The starting design was a nanobody modelled against a Crp/Fnr family transcriptional regulator from Streptococcus dysgalactiae.

Target sequence: MTESIYSLVSKEVIVKSRVQIFQHNTAIIKANQTLTHLYYILDGRAKIYHSTEHGKDIFIHFLSANDWIGELTFLGIEEETKQVISIGETCVLAIPKHLVENHLFSDKQFLIELNRFIEKKIIG

Starting nanobody: QVQLVESGGGSVQAGGSLRLSCAASGSDFSILFMGWYRQAPGKQRELVAAIINDGRTAYADFVKGRFTISRDNAKNTVYLQMNSLKPEDTAVYYCKAIILILTEYAFIKAYWGQGTQVTVSS

Numbering runs sequentially along each chain, not by an antibody scheme. The binder's CDR1 and CDR2 covered the target's Val19 to Ile21, with binder Phe33 also reaching Asp43 and Cys91. Binder Tyr37 and Lys96 formed a hydrogen bond and a salt bridge, respectively, with target Asp43. CDR3 ran along the target's N-terminal strand, also meeting Lys11, Ile14 and Leu42.

All structures and changes in binding described here were computed, not measured. Each variant was built from and compared with the incumbent, the best design up to that point.

## Variant 1

The binder mutations were Asn53 to Trp, Thr57 to Val and Ala110 to Tyr. Asn53 had rested on target Val19, Thr57 had grazed Ile21 and Gln23, and Ala110 had no stable contact. Predicted binding was far weaker, and the complex could not be modelled reliably. The added aromatic bulk may have been hard to accommodate, but no mutation was tested alone.

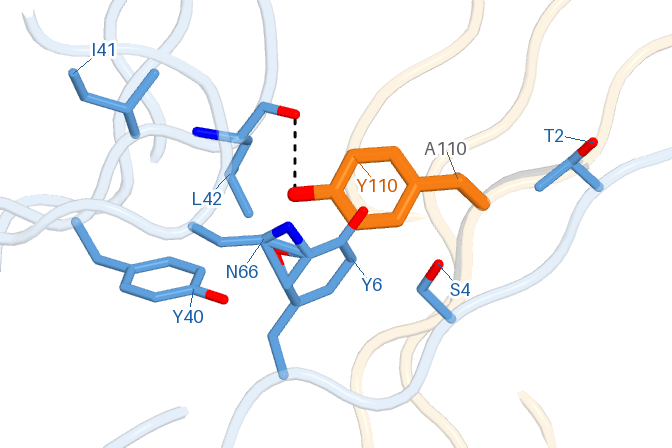
Ala110 to Tyr near target Tyr6, Leu42 and Asn66, with the old side chain gray, the new one orange and target residues blue. The close-ups each come from a single predicted structure, whose polar contacts are dashed; some don't hold up in repeat predictions, and the text doesn't count them.

## Variant 2

Binder Arg56, which sat close to the target's likewise positive Arg18, was changed to Gln. Predicted affinity rose, and this variant became the incumbent. Gln56 only brushed target Ile21, so the likely benefit was relief of charge repulsion. Elsewhere, binder Tyr111 gained contact with target Thr2, while binder Tyr59 lost its hydrogen bond to Gln23 and Ile108 its packing against Tyr6.

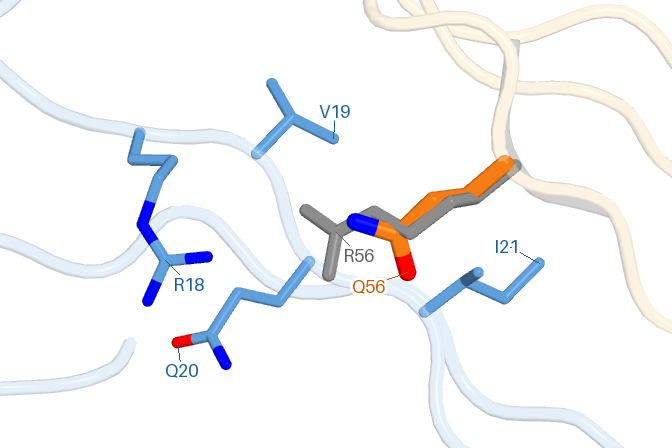
Arg56 to Gln beside target Arg18 and Ile21.

## Variant 3

This variant combined binder Leu32 to Gln, Tyr59 to Ser and Thr103 to Val. Leu32 had lain against target Val19, Tyr59 had skimmed Gln23 and Glu89, and Thr103 had made a backbone hydrogen bond to Lys11. Predicted affinity fell sharply. Gln32 still met Val19, but the Lys11 bond disappeared, as did binder Asn53's contact with Val19. A polar amide may suit that hydrophobic spot less than leucine, although the effects could not be separated.

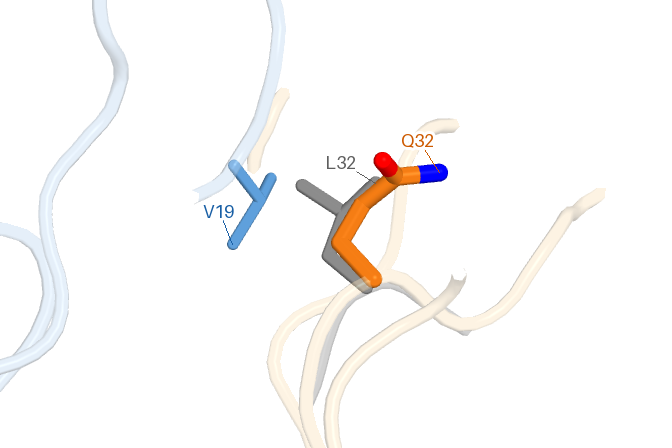
Leu32 to Gln next to target Val19.

## Variant 4

The binder carried Ile52 to Phe, Ala58 to Ile and Thr103 to Ile. Ile52 had covered target Val19, Gln20 and Ile21, Ala58 had sat against Ile21 and Glu89, and Thr103 had bonded to Lys11. The result was much weaker predicted binding, with no dependable placement of the binder. Enlarging CDR2 residues already in close contact may have crowded the target strand.

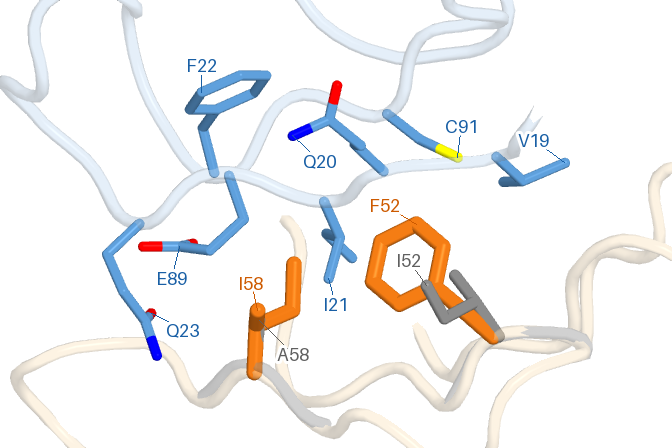
Ile52 to Phe and Ala58 to Ile, overlaid on the earlier pose near target Val19, Ile21 and Glu89.

## Variant 5

Binder Thr103, with its backbone hydrogen bond to target Lys11, was mutated to Trp. Predicted binding was weaker. That bond survived, but binder Trp112 lost a backbone bond with target Met1, and binder Phe33 left Ile21. The local contacts did not explain the decline.

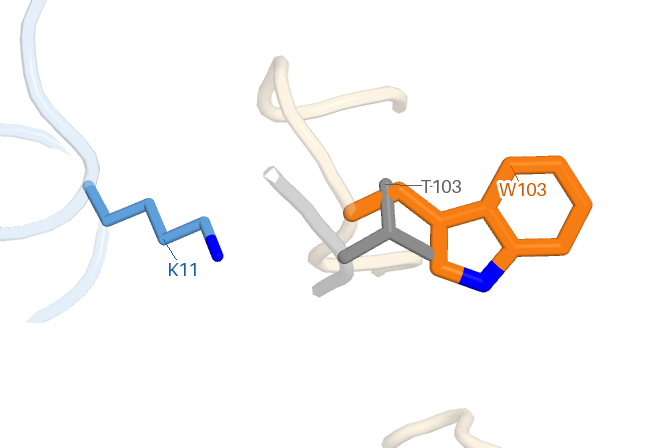
Thr103 to Trp beside target Lys11.

## Variant 6

Ala58 to Trp altered the binder residue lying against target Ile21 and Glu89. Predicted affinity fell steeply, and the binding mode became uncertain. An indole probably needed more room than this site offered, consistent with variant 4, which also enlarged the position.

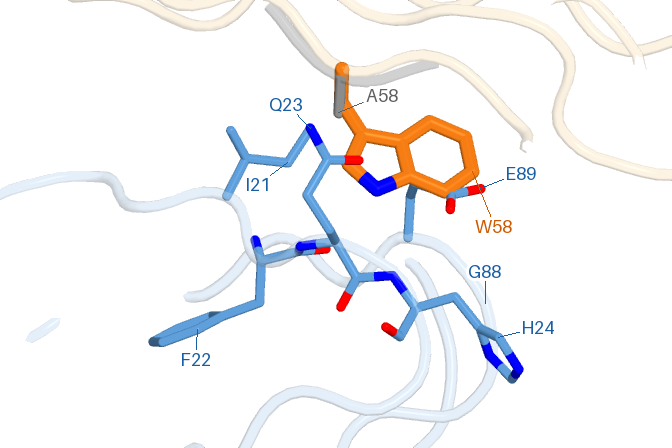
Ala58 to Trp, overlaid on the earlier pose near target Ile21, Gln23 and Glu89.

## Variant 7

Binder Ile108 was changed to Met. It had contacted target Ile5 and Leu42 and shared a backbone hydrogen bond with Ile5. The variant had weaker predicted binding. Met108 kept Leu42 but lost Ile5, and binder Thr103 and Tyr111 also lost target contacts. Beta-branched isoleucine favors an extended backbone, so it may have held CDR3 against the target strand better than flexible methionine.

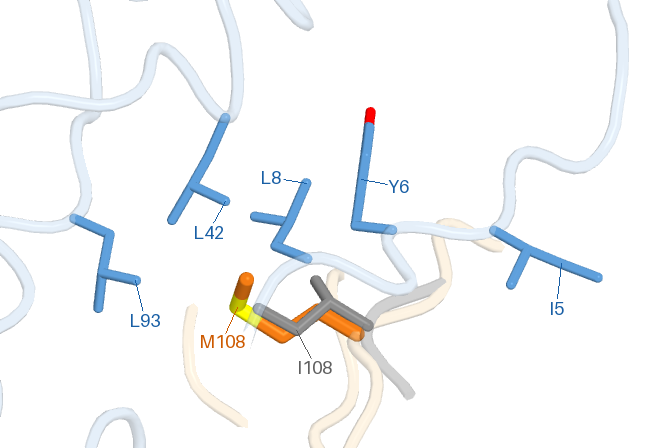
Ile108 to Met near target Ile5, Tyr6 and Leu42.

## Variant 8

Phe33 to Trp enlarged the binder ring that touched target Ile21, Asp43 and Cys91. Predicted binding was much weaker, and no trustworthy complex emerged. The site may have been too confined for the larger ring.

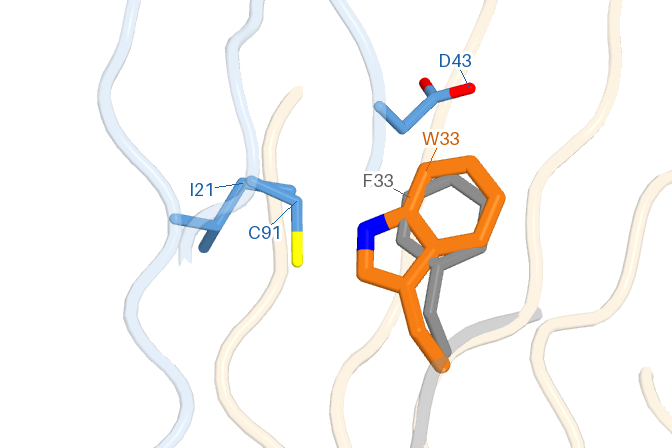
Phe33 to Trp, overlaid on the earlier pose among target Ile21, Asp43 and Cys91.

## Variant 9

Phe33 to Arg placed a positive charge at the same binder position, facing target Ile21, Asp43 and Cys91. Predicted affinity dropped heavily, leaving the binder's placement in doubt. Asp43 was already paired with binder Lys96, and arginine presumably replaced the ring's nonpolar surface poorly. With variant 8, this suggested that both shape and hydrophobicity mattered here.

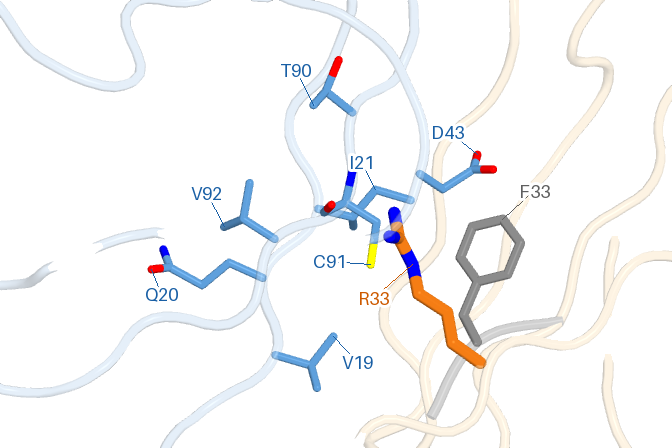
Phe33 to Arg, overlaid on the earlier pose near target Ile21, Asp43 and Cys91.

## Variant 10

Binder Tyr105, which had no persistent target contact, was mutated to Arg. Predicted binding was stronger, making this the incumbent. Arg105 formed a salt bridge with target Asp107, hydrogen-bonded to Gln109 and the Leu8 backbone, and lay against Val9 and Gln109. Its binder neighbors Glu104 and Ala106 gained backbone bonds with target Lys11 and Val9, respectively, while Thr103 lost its bond. Arginine's reach and charged, hydrogen-donating tip probably anchored this part of the loop.

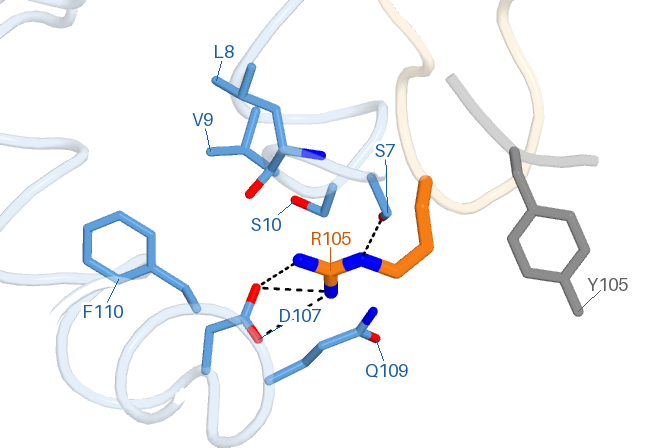
Tyr105 to Arg near target Leu8, Val9, Asp107 and Gln109.

## Variant 11

Phe107 to Tyr added a hydroxyl to the binder ring resting on target Ile5, Tyr6 and Ser7. Predicted affinity was essentially unchanged, and the incumbent stayed. Tyr107 retained only the Tyr6 contact, suggesting some latitude in how the ring sat.

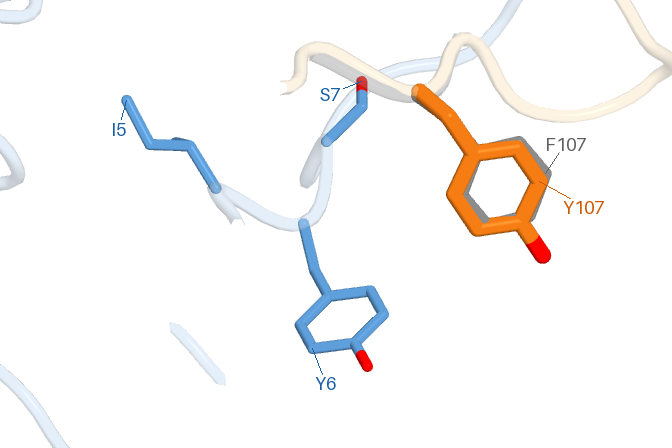
Phe107 to Tyr alongside target Ile5, Tyr6 and Ser7.

## Variant 12

The binder mutations were Ile98 to Ala, Arg105 to Gly and Ala106 to His. Ile98 had touched target Leu42 and Asp43, Arg105 had engaged Leu8, Val9, Asp107 and Gln109, and Ala106 had bonded to the Val9 backbone and met Ile14. Predicted binding became far weaker, without a credible bound structure. Reduced hydrophobic contact, removal of the arginine and crowding near Ile14 could each have contributed.

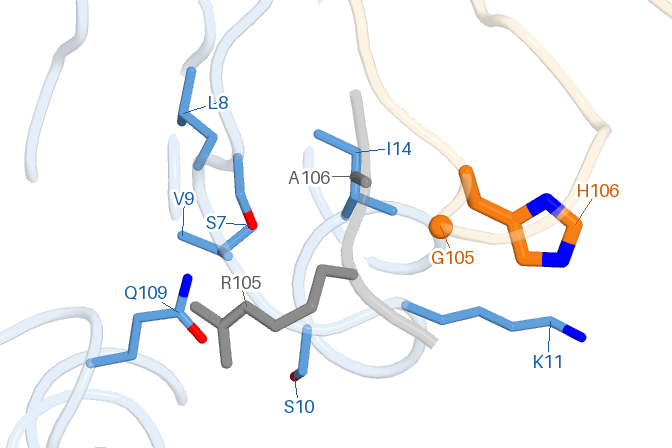
Arg105 to Gly and Ala106 to His, overlaid on the earlier pose near target Val9, Ile14 and Gln109.

## Variant 13

Binder Thr103, by now only glancing target Lys11, was changed to Phe. Predicted binding held about level, and the mutation was not kept. Phe103 was equally peripheral, although binder Ala106 gained a backbone bond to target Ser7. Neither this ring nor the earlier tryptophan seemed to find a useful surface.

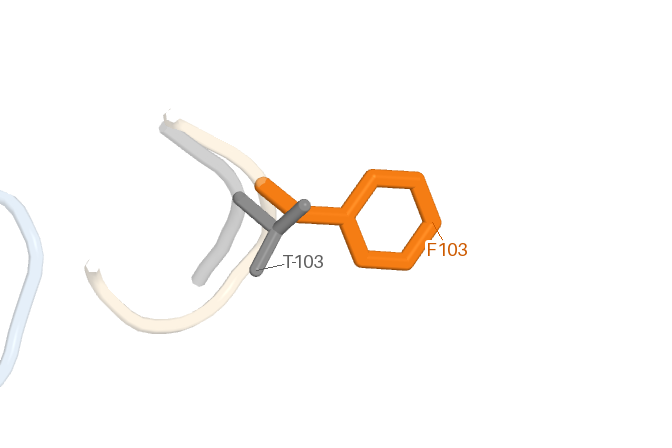
Thr103 to Phe, with no target residue near enough to be drawn.

## Variant 14

Ala106 to Pro replaced the binder residue that touched target Ile14 and paired with the Val9 backbone. A large fall in predicted affinity followed, and the complex was poorly defined. Proline lacks an amide hydrogen and restricts the backbone, so it probably disrupted that pairing.

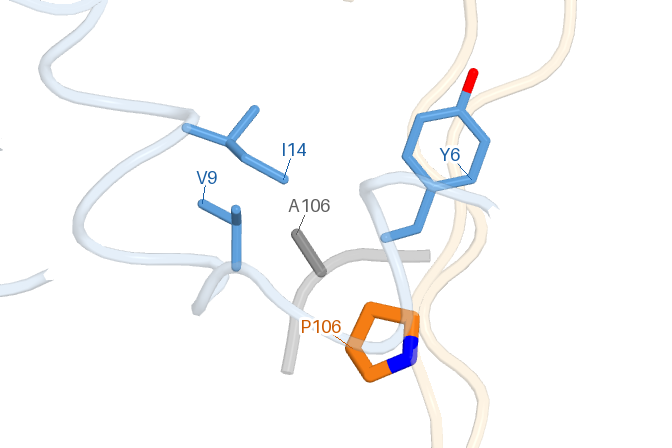
Ala106 to Pro near target Tyr6, Val9 and Ile14.

## Variant 15

Binder Phe33 to Asn, Thr57 to Tyr and Arg105 to Thr were combined. Phe33 had contacted target Asp43 and Cys91, Thr57 had lightly touched Ile21 and Gln23, and Arg105 had held its network around Asp107 and Gln109. Predicted binding was far weaker, and the binder could not be positioned with confidence. Losing the ring and losing the arginine were both plausible causes, though neither was isolated here.

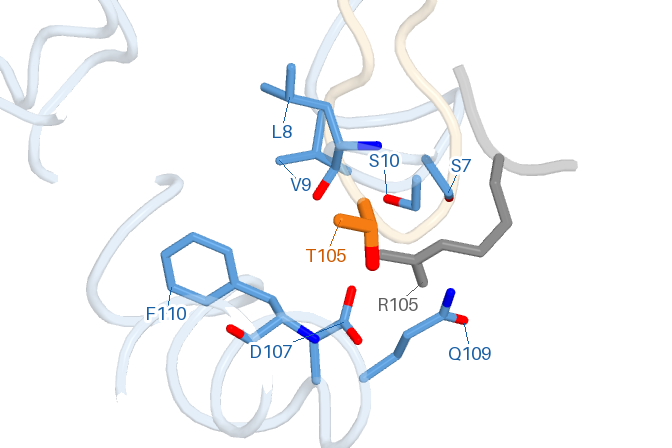
Arg105 to Thr, overlaid on the earlier pose near target Leu8, Asp107 and Gln109.

## Variant 16

The binder received Met34 to Ser, Lys109 to Ala and Ala110 to Lys. Met34 had no lasting target contact, Lys109 had leaned on target Thr2 and Ile5, and Ala110 had touched Glu3 and bonded to its backbone. Predicted affinity rose, and the variant replaced the incumbent.

Lys110 paired with the backbone of target Glu3 and Ser4, lay along Tyr6, and hydrogen-bonded to Asn66 and the Leu42 backbone. Ala109 only grazed target Ser4 and Ile5, and Ser34 remained out of contact. Binder Ile108 gained target Leu8, while binder Trp112 lost Met1. The contacts pointed to lysine's long chain and terminal amine as a likely contributor, but the mutations were only tested together.

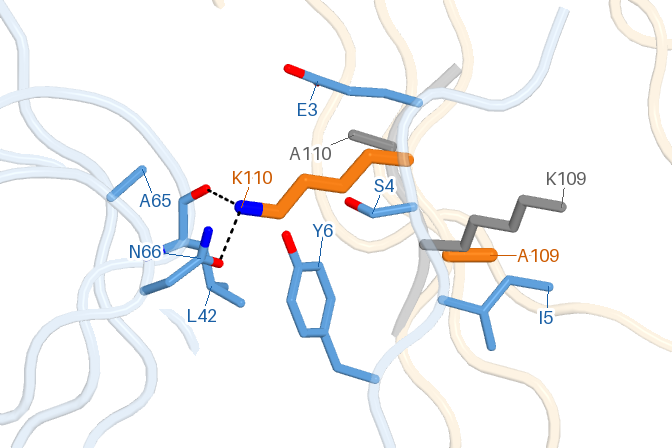
Ala110 to Lys and Lys109 to Ala near target Glu3, Tyr6, Leu42 and Asn66.

## The resulting design

Variant 16 was the best overall, carrying Met34 to Ser, Arg56 to Gln, Tyr105 to Arg, Lys109 to Ala and Ala110 to Lys. Its predicted binding was far stronger than that of the starting design, and its interface was modelled with confidence.

Final nanobody: QVQLVESGGGSVQAGGSLRLSCAASGSDFSILFSGWYRQAPGKQRELVAAIINDGQTAYADFVKGRFTISRDNAKNTVYLQMNSLKPEDTAVYYCKAIILILTERAFIAKYWGQGTQVTVSS

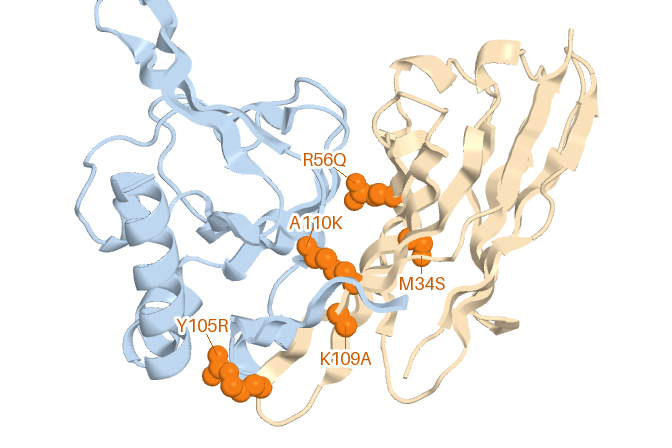
The final complex, with the target pale blue, the binder pale orange and side chains differing from the start as orange spheres.

## What the target wants

The predictions favored a CDR3 whose backbone paired with the target between Glu3 and Lys11, with small Ala106 and branched Ile108 on the binder. They also favored long, positive binder side chains reaching polar partners: Arg105 toward target Asp107 and Gln109 and, on less direct evidence, Lys110 toward Asn66 and the Leu42 backbone.

Elsewhere, the preferred binder kept Phe33 against target Asp43 and Cys91, small Ala58 against Ile21, and neutral Gln56 near Arg18. Binder Leu32 and Ile52 covered target Val19, Ile98 and Leu100 covered Leu42 and Ile14, and Tyr37 and Lys96 held Asp43, though none was tested alone.

The predictions argued against tryptophan or arginine at binder position 33, arginine at 56, bulk at 58, proline at 106 and methionine at 108. Aromatic side chains at 103 offered no predicted gain.